# Side-chain edits to a minibinder against an SprT-like domain-containing protein

The site on this SprT-like domain-containing protein posed a problem of covering nonpolar surface. Its helices and loops presented mostly aliphatic and aromatic side chains, with an aspartate and a few other polar groups among them. A binder had to shield that surface from water while leaving the polar groups satisfied.

Target sequence, possibly a single domain of the protein: MKEKSYNLFGSTWKIQFVDEVVGENDKWLFGETESPSRVITISTKKPDGSKLSKDEIELTVLHEIVHSIFQTGQYMSCDNDEPLVEWTARCLKALKEQHII

Starting minibinder, 66 residues: MDLDKLTNKRLTALAIVADVAIEHLEAAKKKKGKGGDDEEEIKRKIKAVKKLLRKALKKLKKNAQQ

Predicted complex (target, then binder):
């Protein structure tokens, strides 16, 4: 199992890649941020067994990283706004692809 | 990106993540040591993100002024 880590406000966060993230009531999720444990878990496969693309996985990683930033910084109105989190992640992806960050 | 068309909430989110990105880049610069092409590239990225942050904060301030 592949694992990555990063530091955020003095704490270490881990990113784990698994076949399928299964949440509450066996619901498949693209990814999940677990704030108390500081772990992000990312799906690599869809429920039909097909693989998620590299771009889809990268966007999900950024989406969950944005959640971790908002949660750690106590910006909960932003964290609770899923369209905002997704928009922010897409901005980060675009900046990264253009080598700005 | 045209910051004039962004809502205050999007500008705020952008400012928050830009600030974190600057911290990350500053830490990466420190690990690379002095000199070299990698340090200059990291400096360029820090400058670009700081400019984005300043623009977002300026727009937020302007929006708060009626």
């Amino acid at each position: 199992m592949k694992e990555k880590s990063y530091n955020l406000f003095g704490s270490t966060w881990k990113i784990q890649f698994v076949d399928e993230v299964v949440g509450e009531n066996d619901k498949w999720l693209f990814g999940e941020t677990e704030s108390p444990s500081r772990v992000i878990t990312i799906s690599t496969k869809k429920p039909d067994g097909s693989k998620l693309s590299k771009d889809e996985i990268e966007l999900t990683v950024l989406h969950e990283i944005v959640h971790s930033i908002f949660q750690t910084g106590q910006y909960m109105s932003c964290d609770n706004d899923e369209p905002l989190v997704e928009w922010t992640a897409r901005c980060l992806k675009a900046l990264k692809e253009q080598h700005i960050i | 990106m045209d910051l004039d068309k962004l809502t205050n909430k999007r500008l705020t989110a952008l400012a928050i993540v830009a600030d974190v990105a600057i911290e990350h880049l500053e830490a990466a610069k420190k690990k690379k040591g002095k000199g070299g092409d990698d340090e200059e590239e990291i400096k360029r990225k820090i400058k670009a993100v700081k400019k984005l942050l300043r623009k977002a904060l300026k727009k937020l301030k302007k929006n708060a002024q009626q």

All structures here were computed, and every binding verdict is a prediction from a modelled interface rather than a measurement.

In the starting model, the binder's Met1 and Leu6 lay against target Cys91 and Trp87, respectively. The binder's first helix contributed Lys9, Arg10, Ala13, Ile16, Val17 and Val20, while Arg44 and Lys45 on its second helix reached the target's C-terminal loop. A script chose the edits, all on the binder, and each design was compared with its parent, the best design up to that point.

## Design 1: Ala13→Trp + Glu23→Trp

The predicted status of Ala13→Trp + Glu23→Trp was affinity greatly diminished versus the parent. On the first helix, Ala13 had nestled against target Phe70 and Leu84, while Glu23 only grazed target Phe9. The variant could not be placed reliably. An indole probably needed more room than the alanine methyl had occupied, although neither edit was tested alone.

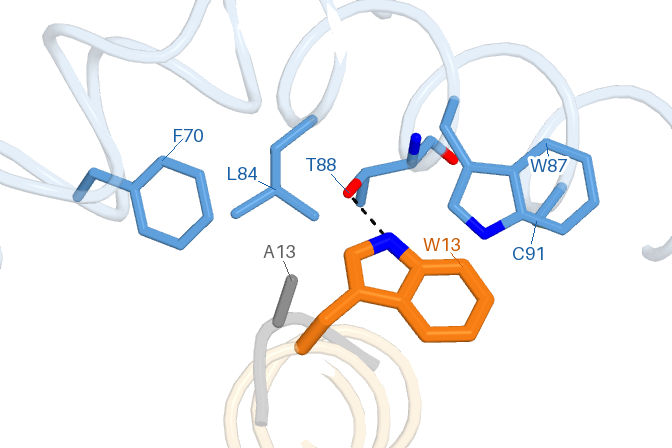
Ala13→Trp is shown with the old side chain in gray, the new one in orange, and target Phe70, Leu84, Trp87, Thr88 and Cys91 in blue. Throughout, dashed lines are the polar contacts of just the one model drawn; some don't hold up in repeat predictions, and the text doesn't count them.

## Design 2: Lys9→Ser + Val49→Trp

The binder received Lys9→Ser + Val49→Trp, and the computed outcome for binding was a decline. Lys9 had formed a salt bridge with target Asp81 and leaned on target Leu84; serine lost the bridge and scarcely reached the leucine. On the second helix, Trp49 engaged target Leu92 and Ile101, but binder Val17 lost target Thr88 and binder Lys45 lost target Ile101. Either the missing charge pair or displacement by the indole could have outweighed the added packing.

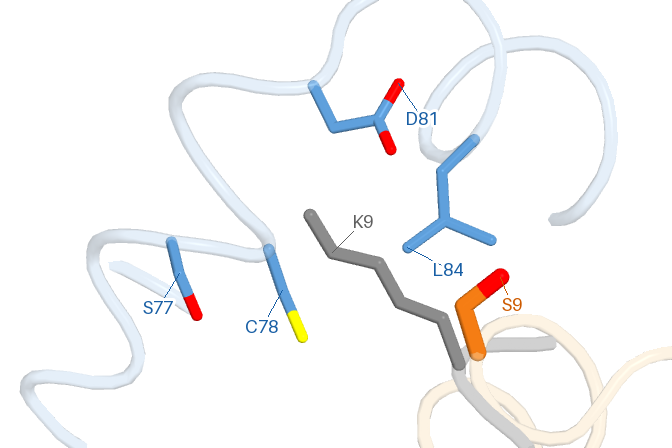
Lys9→Ser is shown with target Ser77, Cys78, Asp81 and Leu84.

## Design 3: Arg10→Trp + Val17→Ile

With Arg10→Trp + Val17→Ile, the binder was predicted to hold the target far more loosely. Arg10 had lain across target Leu84 and Trp87, and Val17 against target Ile69 and Thr88. No dependable arrangement emerged afterward. A rigid ring in place of a flexible chain, or an extra carbon at position 17, may have crowded the interface.

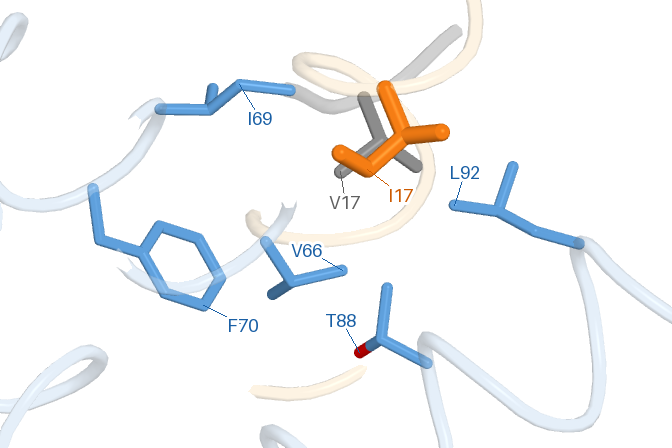
Val17→Ile is drawn among target Val66, Ile69, Phe70, Thr88 and Leu92.

## Design 4: Glu23→Gln + Lys61→Glu

Glu23→Gln + Lys61→Glu made no appreciable difference to modelled complex formation. Gln23 brushed target Phe9 as the glutamate had, and position 61 on the second helix had no lasting contact in either form. Neither charge appeared important, and the parent was kept.

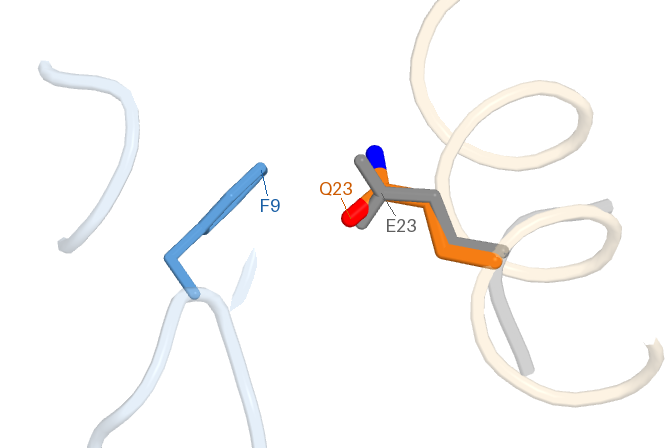
Glu23→Gln is shown beside target Phe9.

## Design 5: Lys9→Phe + Val17→Leu

The predicted binding outcome for Lys9→Phe + Val17→Leu, relative to the parent, was a large loss. The binder's placement became uncertain. Phenylalanine could not replace the salt bridge to target Asp81, and leucine, longer and differently branched than valine, may have fitted poorly against target Ile69 and Thr88. The two effects could not be separated.

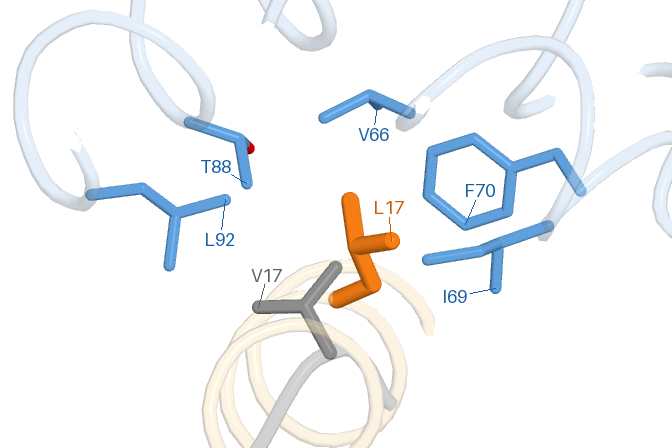
Val17→Leu is shown with target Val66, Ile69, Phe70, Thr88 and Leu92.

## Design 6: Leu6→Tyr + Arg10→Lys

Leu6→Tyr + Arg10→Lys left predicted affinity diminished versus the parent. Tyr6, in the N-terminal loop, still met target Trp87, and Lys10 still met target Leu84 and Trp87. Since the partners were unchanged, the contacts did not explain the decline.

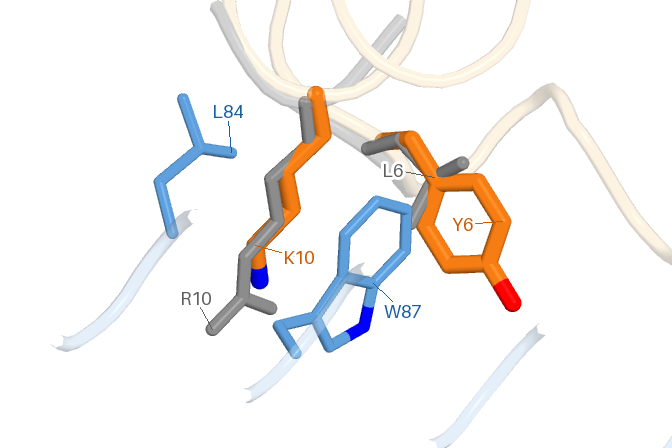
Leu6→Tyr + Arg10→Lys are drawn with target Leu84 and Trp87.

## Design 7: Ala21→Val + Leu25→His

The edits Ala21→Val + Leu25→His were made, and the computed outcome for binding was an improvement. Neither first-helix position had been in sustained contact with the target. Val21 now rested against target Ile101, and His25 touched it lightly. Extra nonpolar cover for that terminal residue was a plausible reason, though neither edit could be credited alone. Both were carried forward in the new parent.

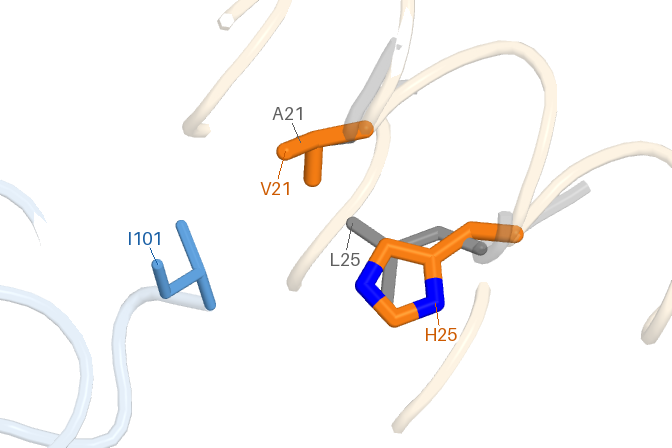
Ala21→Val + Leu25→His are shown with target Ile101.

## Design 8: Arg10→Glu + Ile16→Thr

As for Arg10→Glu + Ile16→Thr, this binder was expected to bind much more loosely. Ile16 had covered target Phe70 and Tyr75, and Arg10 target Leu84 and Trp87, but the variant found no convincing position. Threonine offered the aromatic rings less hydrocarbon, and glutamate may have been unwelcome near an acidic stretch of the target.

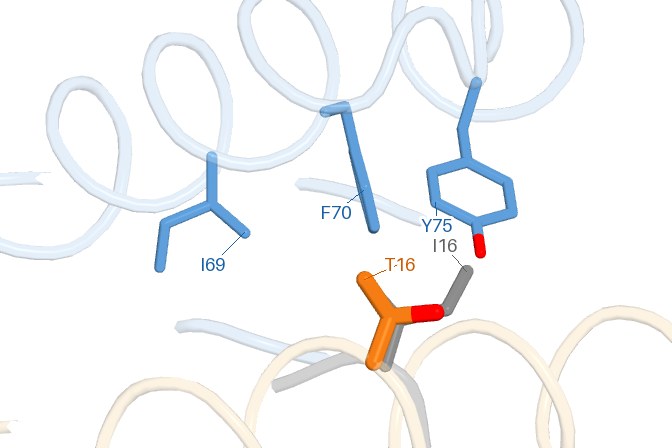
Ile16→Thr is shown with target Ile69, Phe70 and Tyr75.

## Design 9: Leu6→Ala + Glu23→Lys

The consequence of Leu6→Ala + Glu23→Lys for modelled complex formation was a large loss. In the parent, Leu6 lay against target Trp87, and Glu23 no longer had a stable partner. The edited complex was poorly defined. Uncovering the target's indole seemed the likelier cause, but the charge reversal at position 23 could not be excluded.

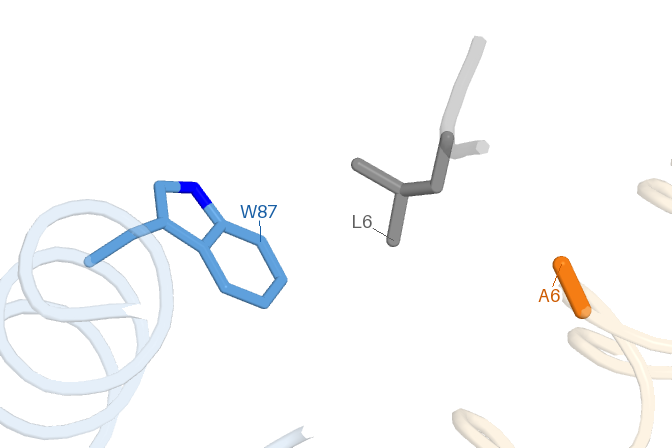
Leu6→Ala is laid onto the parent's pose beside target Trp87.

## Design 10: Ala13→Asp + Val20→Leu

Against the parent, the predicted binding outcome for Ala13→Asp + Val20→Leu was a steep loss. Ala13 had faced target Phe70 and Leu84, and Val20 target Leu8 and Ile69; the new contacts could not be established. Burying a carboxylate among nonpolar groups is costly, and the longer leucine may have added a steric problem.

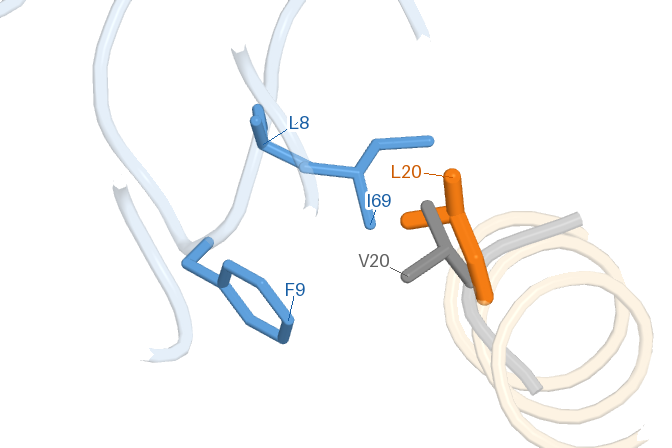
Val20→Leu is overlaid on the parent's pose with target Leu8, Phe9 and Ile69.

## Design 11: Ala13→Glu + Leu52→Lys

After Ala13→Glu + Leu52→Lys, computed affinity stood far below the parent's. Both edits put charge where the binder had met hydrophobic residues: Ala13 against target Phe70 and Leu84, and second-helix Leu52, faintly, against target Leu95. No trustworthy complex resulted, possibly because the charged groups would have had to shed water without gaining partners.

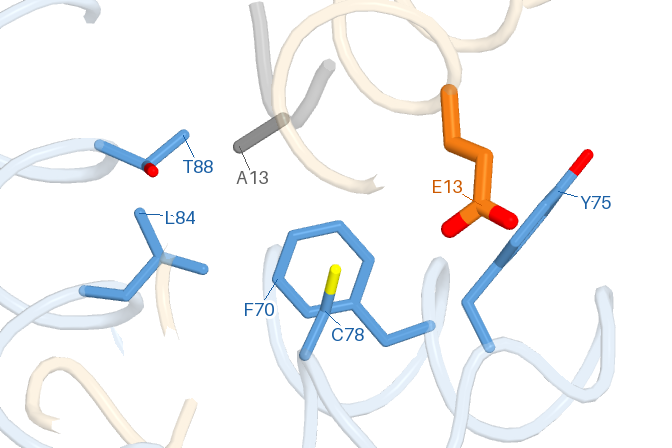
Ala13→Glu is laid onto the parent's pose among target Phe70, Tyr75, Cys78, Leu84 and Thr88.

## Design 12: Val49→Thr + Ala56→Thr

The binder was given Val49→Thr + Ala56→Thr, and predicted binding improved. Both positions lay on the second helix. Thr49, close to valine in size and branching, preserved the contact with target Ile101, while position 56 had no consistent contact before or after. These contacts did not account for the gain or show which edit produced it. Both were carried forward, joining Val21 and His25 in the new parent.

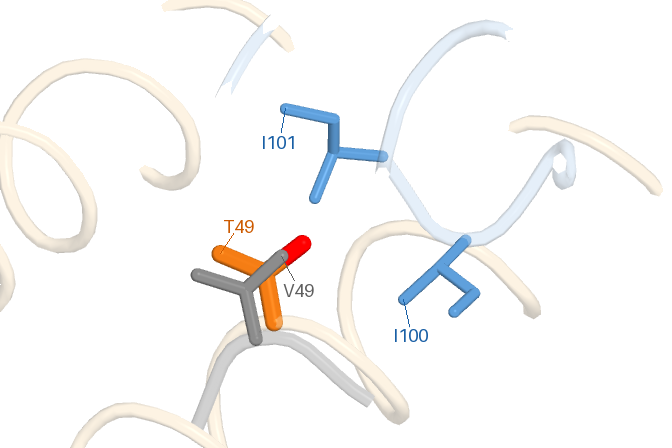
Val49→Thr is shown with target Ile100 and Ile101.

## Design 13: Asp4→Glu + Arg10→Gln

With Asp4→Glu + Arg10→Gln, the binder was predicted to bind much like the parent. Loop position 4 stayed off the interface, and Gln10 maintained arginine's contacts with target Leu84 and Trp87. This suggested that the side chain's methylene groups mattered more there than its positive charge. Neither edit was kept.

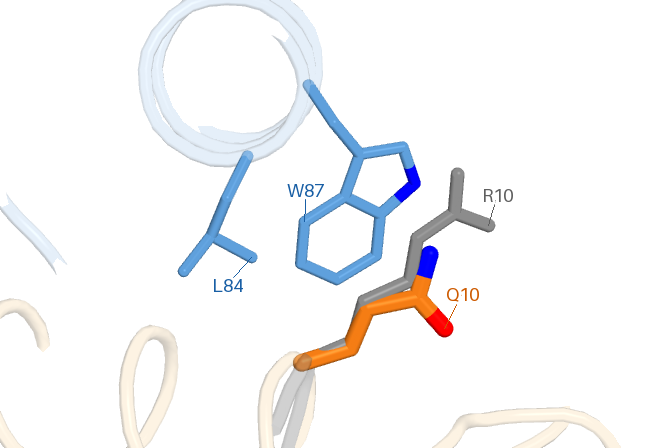
Arg10→Gln is shown with target Leu84 and Trp87.

## Design 14: Arg10→Gln + Gly33→Lys

For modelled complex formation, Arg10→Gln + Gly33→Lys had essentially no consequence. This time Gln10 kept target Trp87 but lost target Leu84, and loop position 33 remained unengaged. The result again implied that arginine's charge was dispensable, and the parent stayed as it was.

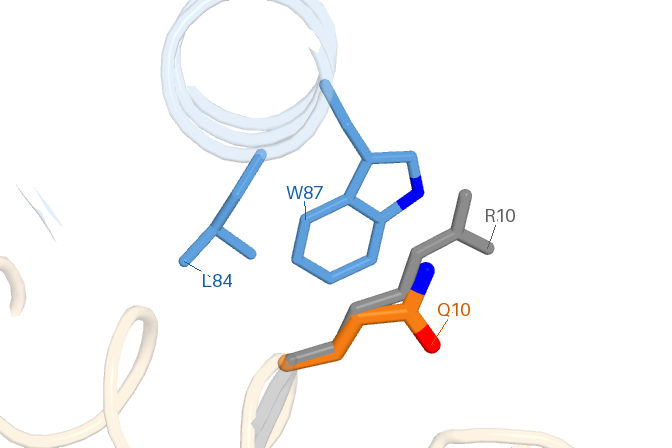
Arg10→Gln is drawn beside target Leu84 and Trp87.

## Design 15: Lys9→His + Ala13→Tyr

The computed binding outcome for Lys9→His + Ala13→Tyr, with the parent as reference, was a large loss. The model gave no credible binding mode. Histidine, shorter than lysine and mostly neutral, was unlikely to sustain the salt bridge with target Asp81. Tyrosine probably overfilled the space beside target Phe70 and Leu84, so either edit could have been responsible.

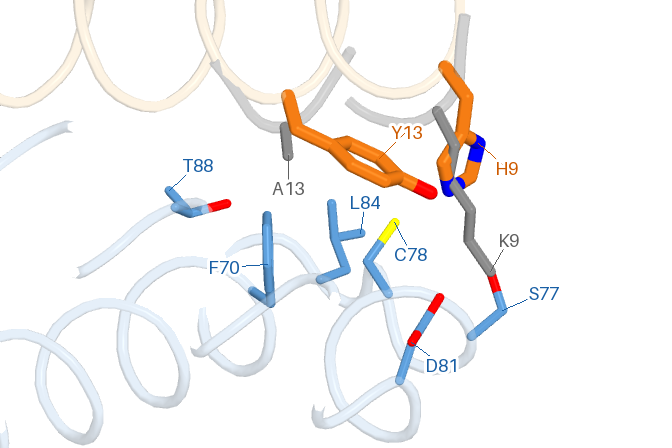
Lys9→His + Ala13→Tyr are shown with target Phe70, Ser77, Cys78, Asp81, Leu84 and Thr88.

## Design 16: Arg10→Pro + Arg44→Lys

The status of Arg10→Pro + Arg44→Lys was sharply diminished predicted affinity. Pro10 still met target Leu84 and Trp87, and binder Lys9 gained a hydrogen bond to target Ser77. Lys44, however, lost arginine's hydrogen bond to the backbone of target His99. That loss may have mattered, as may proline's tendency to disrupt a helix through its missing amide hydrogen.

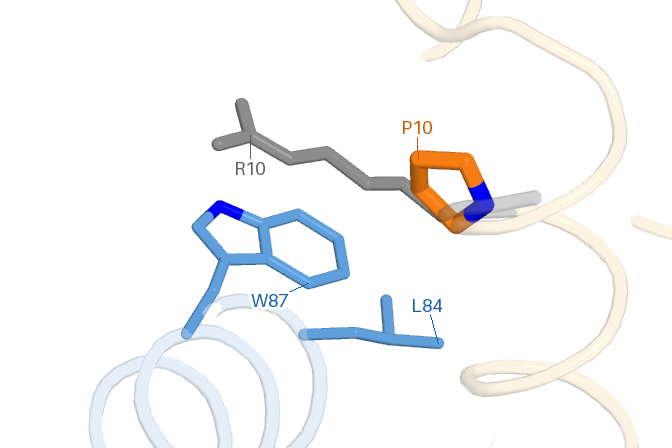
Arg10→Pro is shown with target Leu84 and Trp87.

## Design 17: Arg10→Gly + Ala48→Thr

Arg10→Gly + Ala48→Thr were introduced, and the expected outcome for binding was a severe decline. The binder could not be positioned with any certainty. Glycine left no side chain to cover target Leu84 and Trp87 and may have loosened the first helix. Threonine also added bulk on the second helix, where Ala48 had just reached target Ile100.

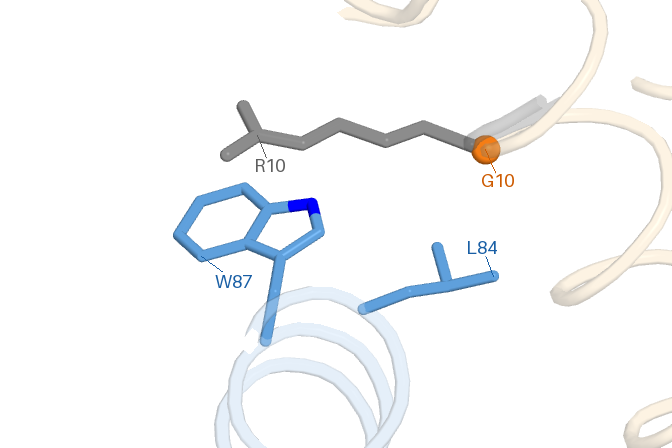
Arg10→Gly is drawn with target Leu84 and Trp87.

## Design 18: Arg10→Met + Val20→Leu

Carrying Arg10→Met + Val20→Leu, the binder was predicted to bind far more weakly. No reliable interface remained to inspect. Methionine could in principle have supplied a flexible chain for target Leu84 and Trp87, which cast suspicion on leucine's fit against target Leu8 and Ile69. Val20→Leu had also accompanied the loss in design 10, but was isolated in neither case.

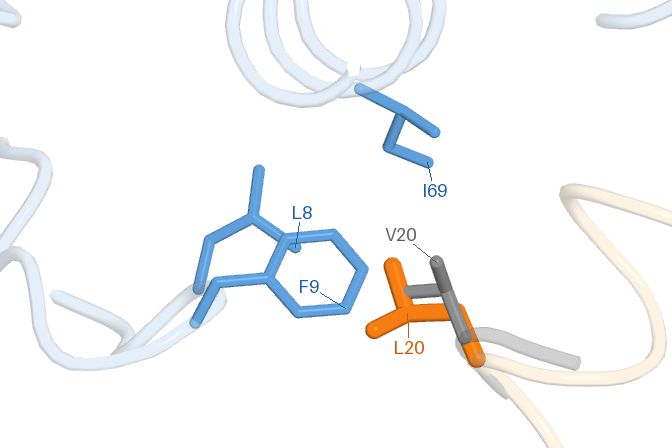
Val20→Leu is shown with target Leu8, Phe9 and Ile69.

## Design 19: Ala13→Tyr + Thr49→Trp

The effect of Ala13→Tyr + Thr49→Trp on computed complex formation was a heavy loss. Large rings replaced compact residues that had met target Phe70 and Leu84 (Ala13) and target Ile101 (Thr49), and the binder's orientation was left unresolved. Crowding was a reasonable inference at either position, since both rings had already appeared in poorer designs.

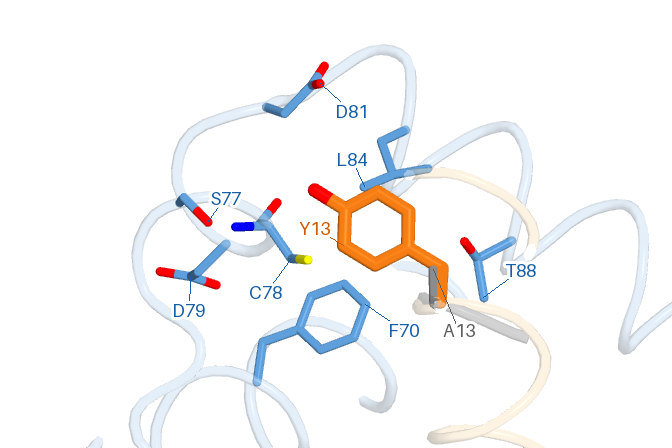
Ala13→Tyr is laid onto the parent's pose among target Phe70, Ser77, Cys78, Asp79, Asp81, Leu84 and Thr88.

## The resulting binder

Design 12 was the best overall, with better predicted binding than the start and a confidently modelled interface. It carried Ala21→Val + Leu25→His + Val49→Thr + Ala56→Thr.

Final sequence: MDLDKLTNKRLTALAIVADVVIEHHEAAKKKKGKGGDDEEEIKRKIKATKKLLRKTLKKLKKNAQQ

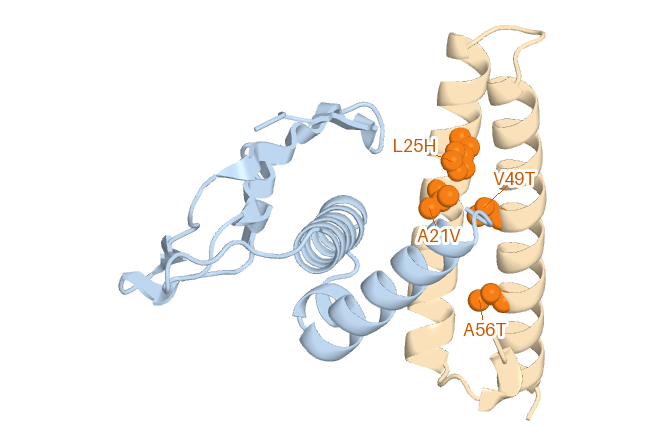
The whole final complex is shown with the target in pale blue, the binder in pale orange and the side chains that differ from the start as orange spheres.

## What this target wants from a binder

The predictions favored a closely fitted, largely nonpolar face on the binder's first helix. Ala13 sat against target Phe70 and Leu84, Ile16 against target Phe70 and Tyr75, Val17 against target Ile69, Thr88 and Leu92, and Val20 against target Leu8 and Ile69. The apparent preference was for a very small side chain at position 13 and β-branched hydrocarbons of the original size at the others. Because edits came in pairs, such single-position preferences remained inferences.

Around that face, the favored designs kept binder Lys9 paired with target Asp81, binder Arg44 bonded to the backbone of target His99, and binder Met1 and Leu6 on target Cys91 and Trp87. Binder position 10 accepted a long, flexible polar residue, either arginine or glutamine. Binder Lys45 and a compact residue at position 49 covered target Ile101.

The predictions disfavored designs with bulk or negative charge at position 13, larger residues at 17 or 20, tryptophan at 49, proline or glycine at 10, or a replacement for Lys9. What they favored was leaving the central contacts intact and making modest edits at the margins, chiefly near the target's C-terminal loop.